Q: What chemical problem does this site on polyketide cyclase, from the Terrabacteria group, pose for a nanobody?

A: It sets a greasy, leucine-rich helical surface beside strands bearing both positive and negative charges. A binder has to cover the first while accommodating the second.

Q: Here is the target: METTIEYAVHTGDRRTAMELAGAALRSDGHRVDALPGSIVAEAGSRLLTVLLGALVHPGREYRRYELVVSTAGGRSTLTLRHADHGPAVAGGTIGAARRQEHWRRVTGSVERSLRSAGLLVGRVER

And here is the starting nanobody: QVQLQESGGGLVQPGGSLTLSCAASGYGLITYADGWFRQAPGKENEGVAAIIVSDGSTTYADSVKGRFTISRDNAKDTVYLRMNSLKPEDTAIYYCASERYYSTSPDRNLYWGQGTQVTVSS

Modelled complex:
Amino acid sequence: METTIEYAVHTGDRRTAMELAGAALRSDGHRVDALPGSIVAEAGSRLLTVLLGALVHPGREYRRYELVVSTAGGRSTLTLRHADHGPAVAGGTIGAARRQEHWRRVTGSVERSLRSAGLLVGRVER
Amino acid sequence: QVQLQESGGGLVQPGGSLTLSCAASGYGLITYADGWFRQAPGKENEGVAAIIVSDGSTTYADSVKGRFTISRDNAKDTVYLRMNSLKPEDTAIYYCASERYYSTSPDRNLYWGQGTQVTVSS
Repeated sequence: METTIEYAVHTGDRRTAMELAGAALRSDGHRVDALPGSIVAEAGSRLLTVLLGALVHPGREYRRYELVVSTAGGRSTLTLRHADHGPAVAGGTIGAARRQEHWRRVTGSVERSLRSAGLLVGRVER
Repeated sequence: QVQLQESGGGLVQPGGSLTLSCAASGYGLITYADGWFRQAPGKENEGVAAIIVSDGSTTYADSVKGRFTISRDNAKDTVYLRMNSLKPEDTAIYYCASERYYSTSPDRNLYWGQGTQVTVSS
């Protein structure tokens, strides 16, 4: 079940917003790859997550996100989503809760960064 | 690409010892962690042990703690599983796994060996 969040900014701010979002993701402990119009952020370990399941430490639990910018008129939207490609479902209910906590932390970190810089004009979570 | 080849499996009596090794071929990738998994007939795949390359830290399944030791020779790009005090319950196909990445990408990928049979029987 994929969850997404959209951050709206003015189009003139889109480059700065992506840079701030990337920096927020790096500061939050992710390995970040910034491409034109997109960012991939990854953390934790695939191997340890599969091996330990419910017992994996939250900091070592594997997660991957993608942030993509799209533009319509004077608005640009930064869309953040889970970017796992068929991850093993590990840890059952405990694992699902950890993944949701990671999501809340990541989405909050990006939001705070954009808001603190005065760039955030709207936000929608789906 | 990376290919992983396990060796060292075989038939051993209860209480005996075996050492498995897993050699990697195909350079250009950096190893984050190596591990061992096993699958007994009719059972799900089970994590056995893992080692993180950067600090040498290890993790073991409760069922093997104190009996199995994972280690790695970084120069040979080879991971080992020393198995002592073997029990019939340890009978399984053992698979090595390796989590690796290119220094130019955040993407980490998990690679698997083809497996080696360990049979513990009287």

How should I read the comparisons?

A: Every structure and outcome is computed, and none has been checked by experiment. Numbering runs sequentially along each chain, without an antibody scheme. Each candidate is compared with the template, the best design so far.

Q: Does the T59I+P106A candidate still hold onto the target as well as the starting design?

A: Yes, and even better in the prediction, so it becomes the template. In CDR2, position 59 shifts from the target's L52 to L51. In CDR3, P106 rests against the target's R31 and D33; alanine adds contact with V32 and makes backbone hydrogen bonds to R31 and D33. Binder S105 gains a hydrogen bond to D33, while binder Y32 loses one to R60. Replacing proline frees a backbone NH, which may suit the strand, but neither substitution can be credited alone.

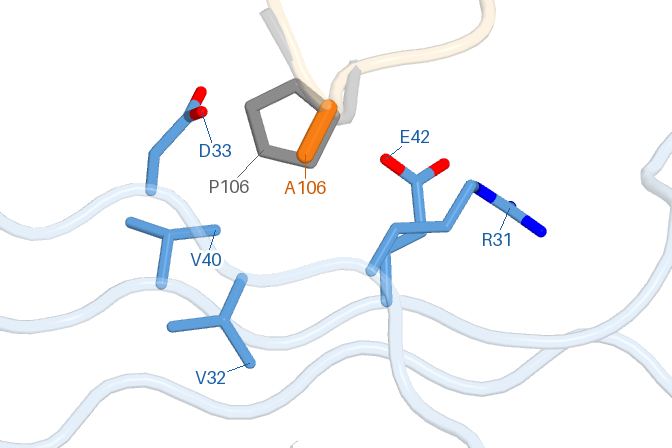
P106A near target R31, V32 and D33, with the old side chain gray, the new one orange and target residues blue. Dashes in these pictures mark polar contacts in a single prediction; the text follows the consensus of the predictions, so the two can differ.

Q: Before I put G35I on the order sheet, does the model say it hurts binding?

A: Yes, predicted binding suffers badly. G35, in CDR1, only grazes the target's L47, and with isoleucine the model cannot place the binder reliably. There may be no room for a branched side chain here.

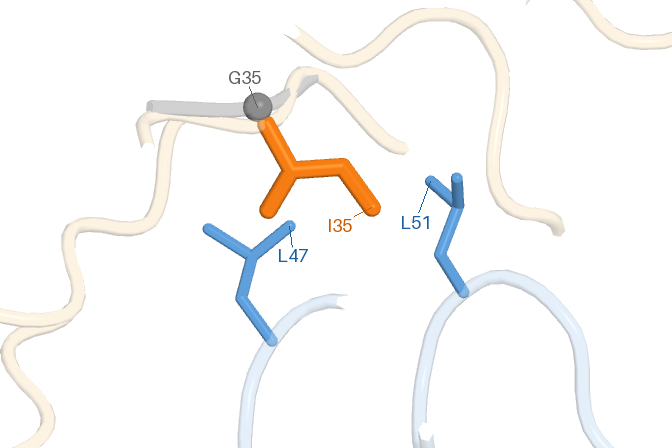
G35I laid onto the template's pose, with target L47 and L51.

Q: I need a binder at least as good as the template. Does D107Y+R108N clear that bar?

A: No, it is predicted to fall short. In CDR3, tyrosine lies against the target's V40 and R64, giving up aspartate's salt bridge to R64 and backbone hydrogen bond to E42. Asparagine keeps the backbone bonds of position 108 to target E42 and R46 but loses arginine's contact with R31. Binder S105 and A106 also lose their bonds to D33, and I59 leaves L51. Removing like charges near E42 and R31 apparently doesn't compensate, though the blame can't be divided.

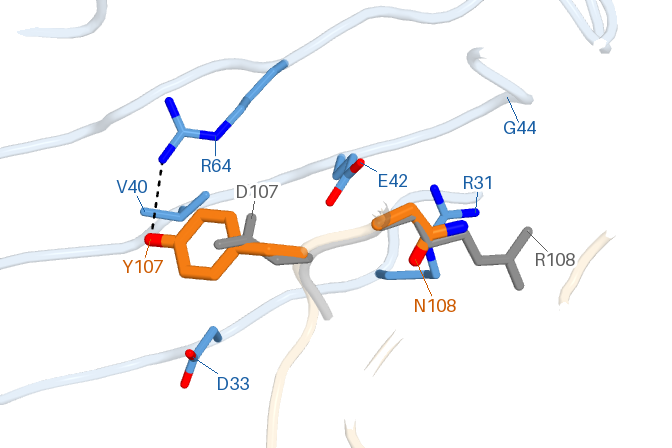
D107Y+R108N among target R31, V40, E42 and R64.

Q: Is D34G+I59V expected to hold on as well as the template?

A: No, it holds on less well in the model. Position 34, in CDR1, hardly reaches the target's L47 either way, and the shorter valine at 59 meets L52 instead of L51. Binder A33 and F37 gain contact with L47, and D55 forms a salt bridge to R60. But CDR3 loses ground: E99 leaves L47, and A106 and R108 each lose an interaction with R31. Either substitution could be responsible.

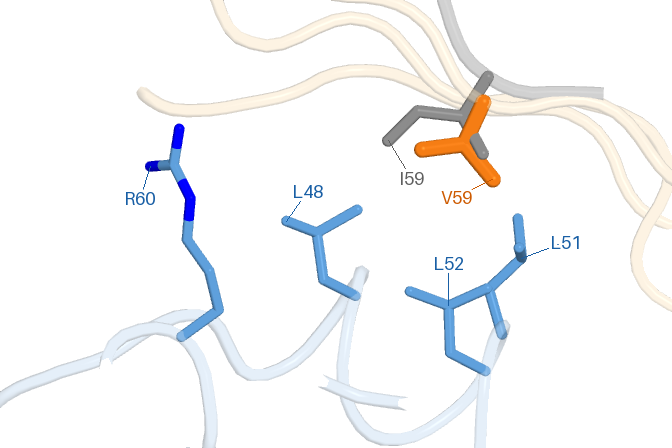
I59V beside target L48, L51, L52 and R60.

Q: Would L110V hurt predicted binding if I ordered it?

A: Yes, it suffers. Both leucine and valine at this CDR3 position sit against the target's R46 and L47, while binder I59 loses L51. The shorter side chain may fill the space less snugly. The template keeps leucine.

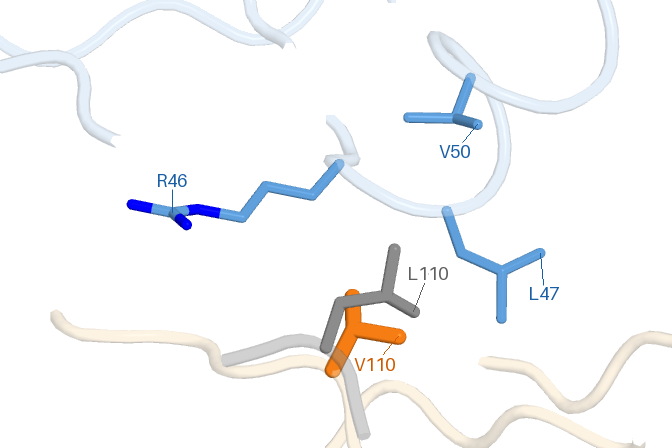
L110V next to target R46, L47 and V50.

Q: Does D107S clear the bar set by the template?

A: Yes, and it is predicted to surpass it, becoming the new template. Aspartate pairs with the target's R64 but also sits near the negative E42. Serine gives up the salt bridge and a backbone bond to E42, yet hydrogen-bonds to R64 without the charge conflict. Since the earlier candidate with tyrosine here also removed that charge and did worse, small size and polarity may matter too.

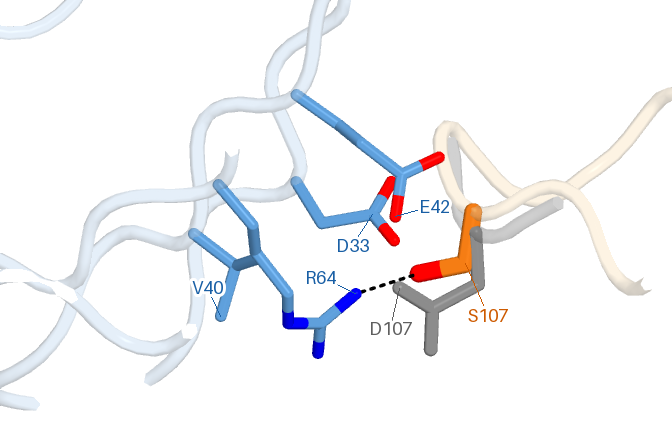
D107S with target V40, E42 and R64.

Q: With D34K, does the modelled binder still hold on as well?

A: Yes, just as well in the prediction. Aspartate and lysine both merely brush the target's L47, which probably explains why reversing the charge matters so little. With no gain, the template keeps D34.

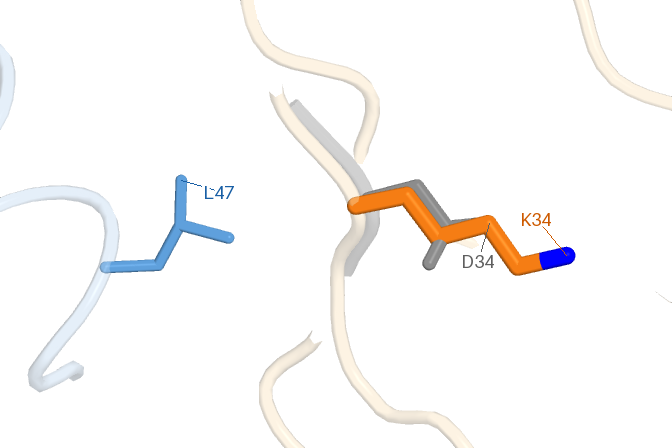
D34K near target L47.

Q: Before I order Y32S, tell me: is it expected to hurt binding?

A: No, the predicted effect is essentially neutral. The binder's Y32, in CDR1, leans on the target's S45, whereas serine has no lasting contact. Binder I52 picks up L48, while I59 loses L51 and E99 loses some contact with R46. The ring seems dispensable, but the template stays unchanged.

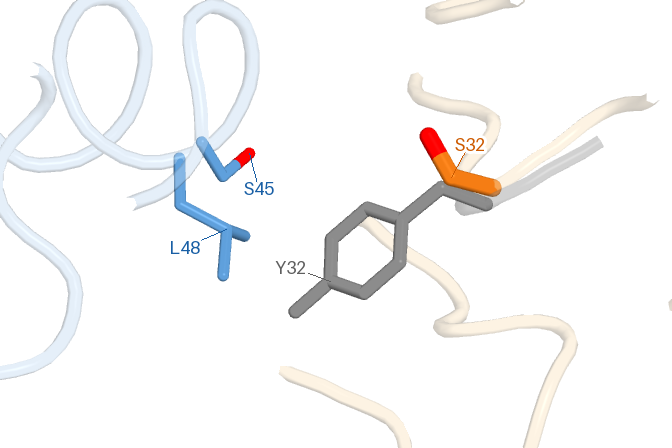
Y32S with target S45 and L48.

Q: Is A106Y at least as good as the template?

A: No, the prediction has it falling short. Tyrosine still touches the target's R31 and D33 and keeps the backbone bond to D33, but loses alanine's backbone bond to R31 and contact with V32. A bulky ring may stop the loop from lying close to the strand.

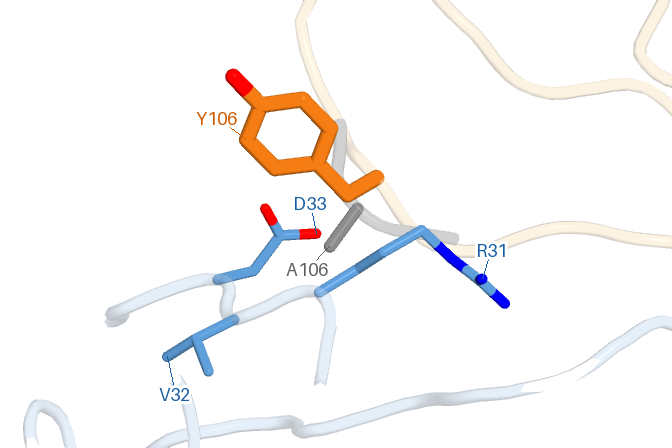
A106Y alongside target R31, V32 and D33.

Q: Does the R108D candidate keep its predicted hold on the target?

A: No, it holds on far less well in the model. Arginine lies against the target's R31 despite their like charges. Aspartate gains a salt bridge to R46, but loses the R31 contact and the backbone bond to R46, and puts negative charge near E42. Binder A106 also loses its bond to R31, while CDR2 shifts, with I52 reaching L48 and R60 and I59 moving to L52. The new salt bridge seems a poor trade for a well-seated CDR3.

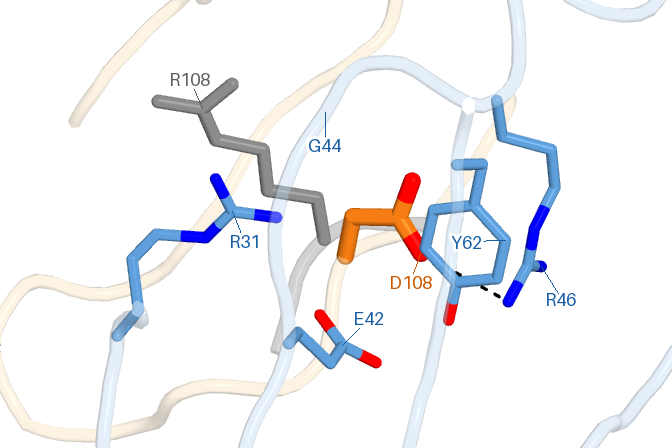
R108D among target R31, E42 and R46.

Q: Suppose A50T goes on the order sheet. Does the model expect it to hurt binding?

A: Yes, predicted binding suffers. The binder's A50, in CDR2, skims the target's L47, L48 and L51. Threonine presses on L51, and binder F37 gains L47, so the contacts alone don't explain the drop. A larger, more polar side chain may fit poorly among those leucines.

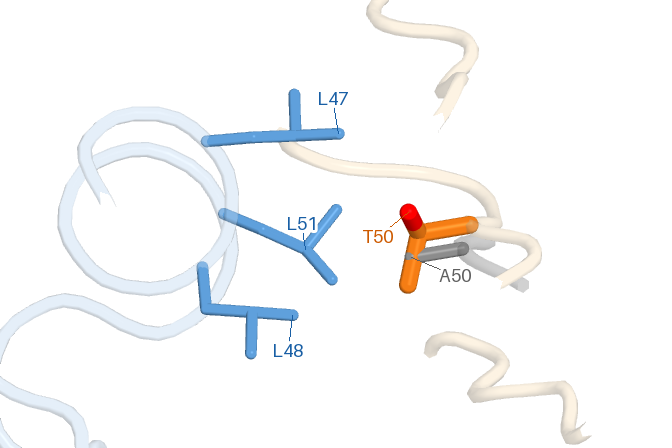
A50T facing target L47, L48 and L51.

Q: I still need to match the template. Does N109Y manage that?

A: Yes, and it surpasses it in the prediction, so Y109 is carried forward. This CDR3 position makes only glancing contact with the target's R46, before and after. The contacts don't account for the gain; an effect on loop shape is one possibility.

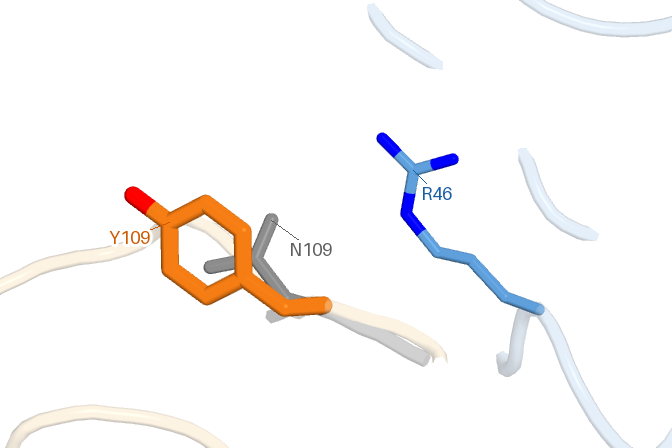
N109Y near target R46.

Q: Is S105T predicted to hold on as well as that template?

A: No, less well. Serine hydrogen-bonds to the target's D33, whereas threonine loses that bond and only skirts R31 and V32. Binder A106 loses its hold on R31 and E99 some contact with R46, though I59 gains L52. Threonine retains a hydroxyl, so its extra methyl group probably disturbs the local fit.

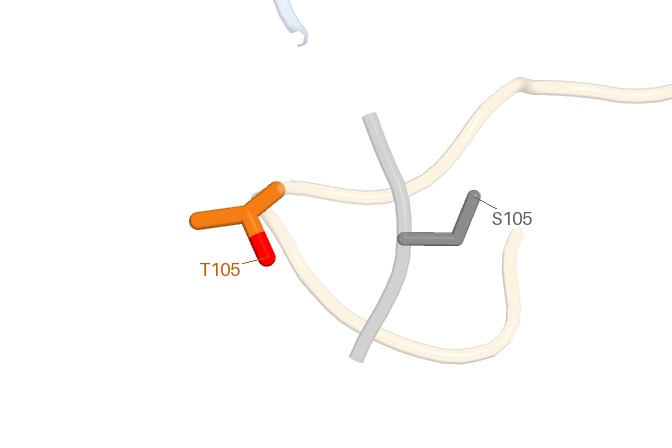
S105T with the old binder laid onto the new pose, and no target residue close enough to be drawn.

Q: Before I order E99Y, does it hurt binding in the model?

A: Yes, predicted binding suffers severely, and no dependable pose emerges. E99, in CDR3, hydrogen-bonds to the target's S45 and to the backbone of R46 and L47. A carboxylate suits the exposed NH groups at the start of a helix, and tyrosine presumably cannot reproduce that arrangement.

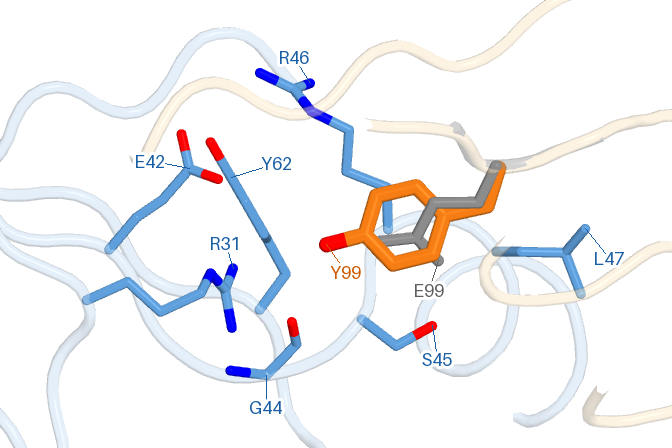
E99Y laid onto the template's pose, with target S45, R46 and L47.

Q: Does Y109H clear the template's bar?

A: Yes, it is predicted to match it. Histidine, like tyrosine, scarcely meets the target's R46. Either ring seems acceptable, though the contacts don't reveal why. The template keeps tyrosine.

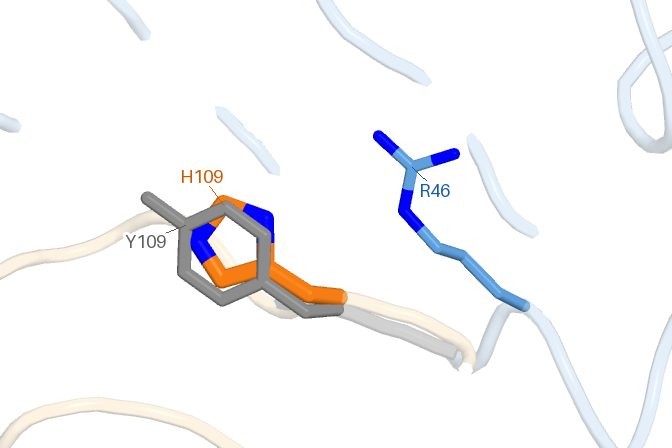
Y109H near target R46.

Q: Does the A50D candidate hold on as well as the template in the model?

A: No, its predicted hold is far worse, with no trustworthy pose. Alanine lightly touches the target's L47, L48 and L51, where a carboxylate would probably lose water without finding a partner. Together with threonine's result, this suggests a need for something small and nonpolar.

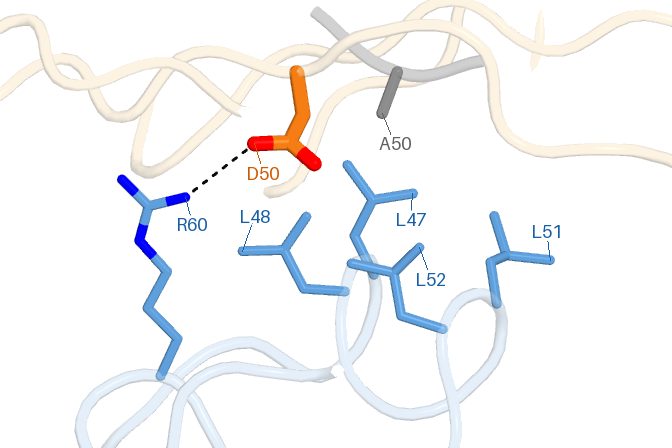
A50D laid onto the template's pose, with target L47, L48 and L51.

Q: If I order L110V on the current template, with S107 and Y109, is it expected to hurt binding?

A: Yes, predicted binding suffers here too. Valine still meets the target's R46 and L47, but binder R108 loses its backbone bond to R46 and E99 loses some contact there. Binder F37 gains L47, and I59 moves from L51 to L52. A drop in both backgrounds suggests that leucine's reach or shape matters.

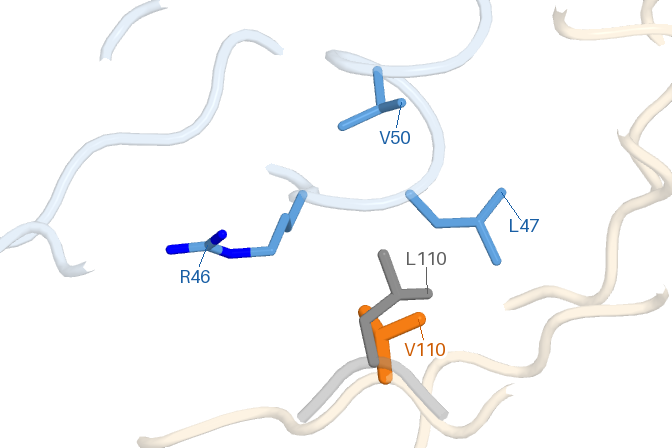
L110V in the later template, beside target R46, L47 and V50.

Q: Which design comes out best overall?

A: The one carrying T59I+P106A+D107S+N109Y. Its predicted binding is far better than the starting design's, though the modelled interface is only moderately confident.

Its sequence is: QVQLQESGGGLVQPGGSLTLSCAASGYGLITYADGWFRQAPGKENEGVAAIIVSDGSTIYADSVKGRFTISRDNAKDTVYLRMNSLKPEDTAIYYCASERYYSTSASRYLYWGQGTQVTVSS

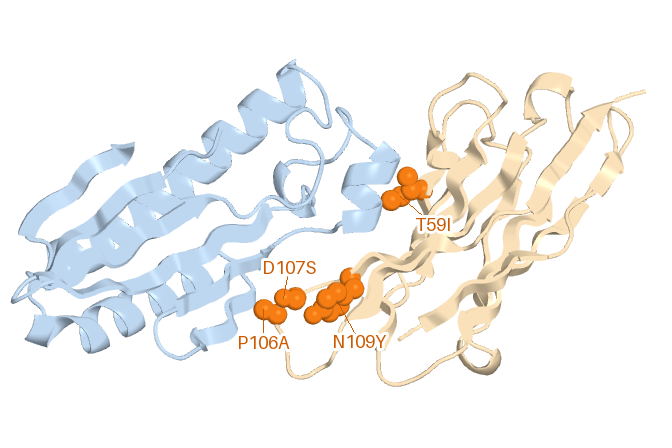
The whole final complex, with the target pale blue, the binder pale orange and side chains that differ from the start as orange spheres.

Q: So what does this target want from a binder?

A: The predictions favor a closely fitted CDR3. That means glutamate at 99 for the start of the target's helix, serine at 105 for D33, and alanine at 106 so the backbone can bond along the strand. They also favor serine at 107 between the target's E42 and R64, arginine at 108 against R31, and leucine at 110 against R46 and L47. A ring at 109 helps for unclear reasons.

The binder's F37, I59 and W112 provide hydrophobic cover for the target's V50 and L51, although their individual contributions aren't isolated. Binder positions 32 and 34 tolerate Y32S and D34K.

The predictions argue against bulk at binder positions 35 and 106, larger polar residues at 50, tyrosine at 99, negative charge at 107 or 108, and branching close to the backbone at 105 or 110. On this surface, they favor preserving backbone hydrogen bonds and close fit over adding salt bridges.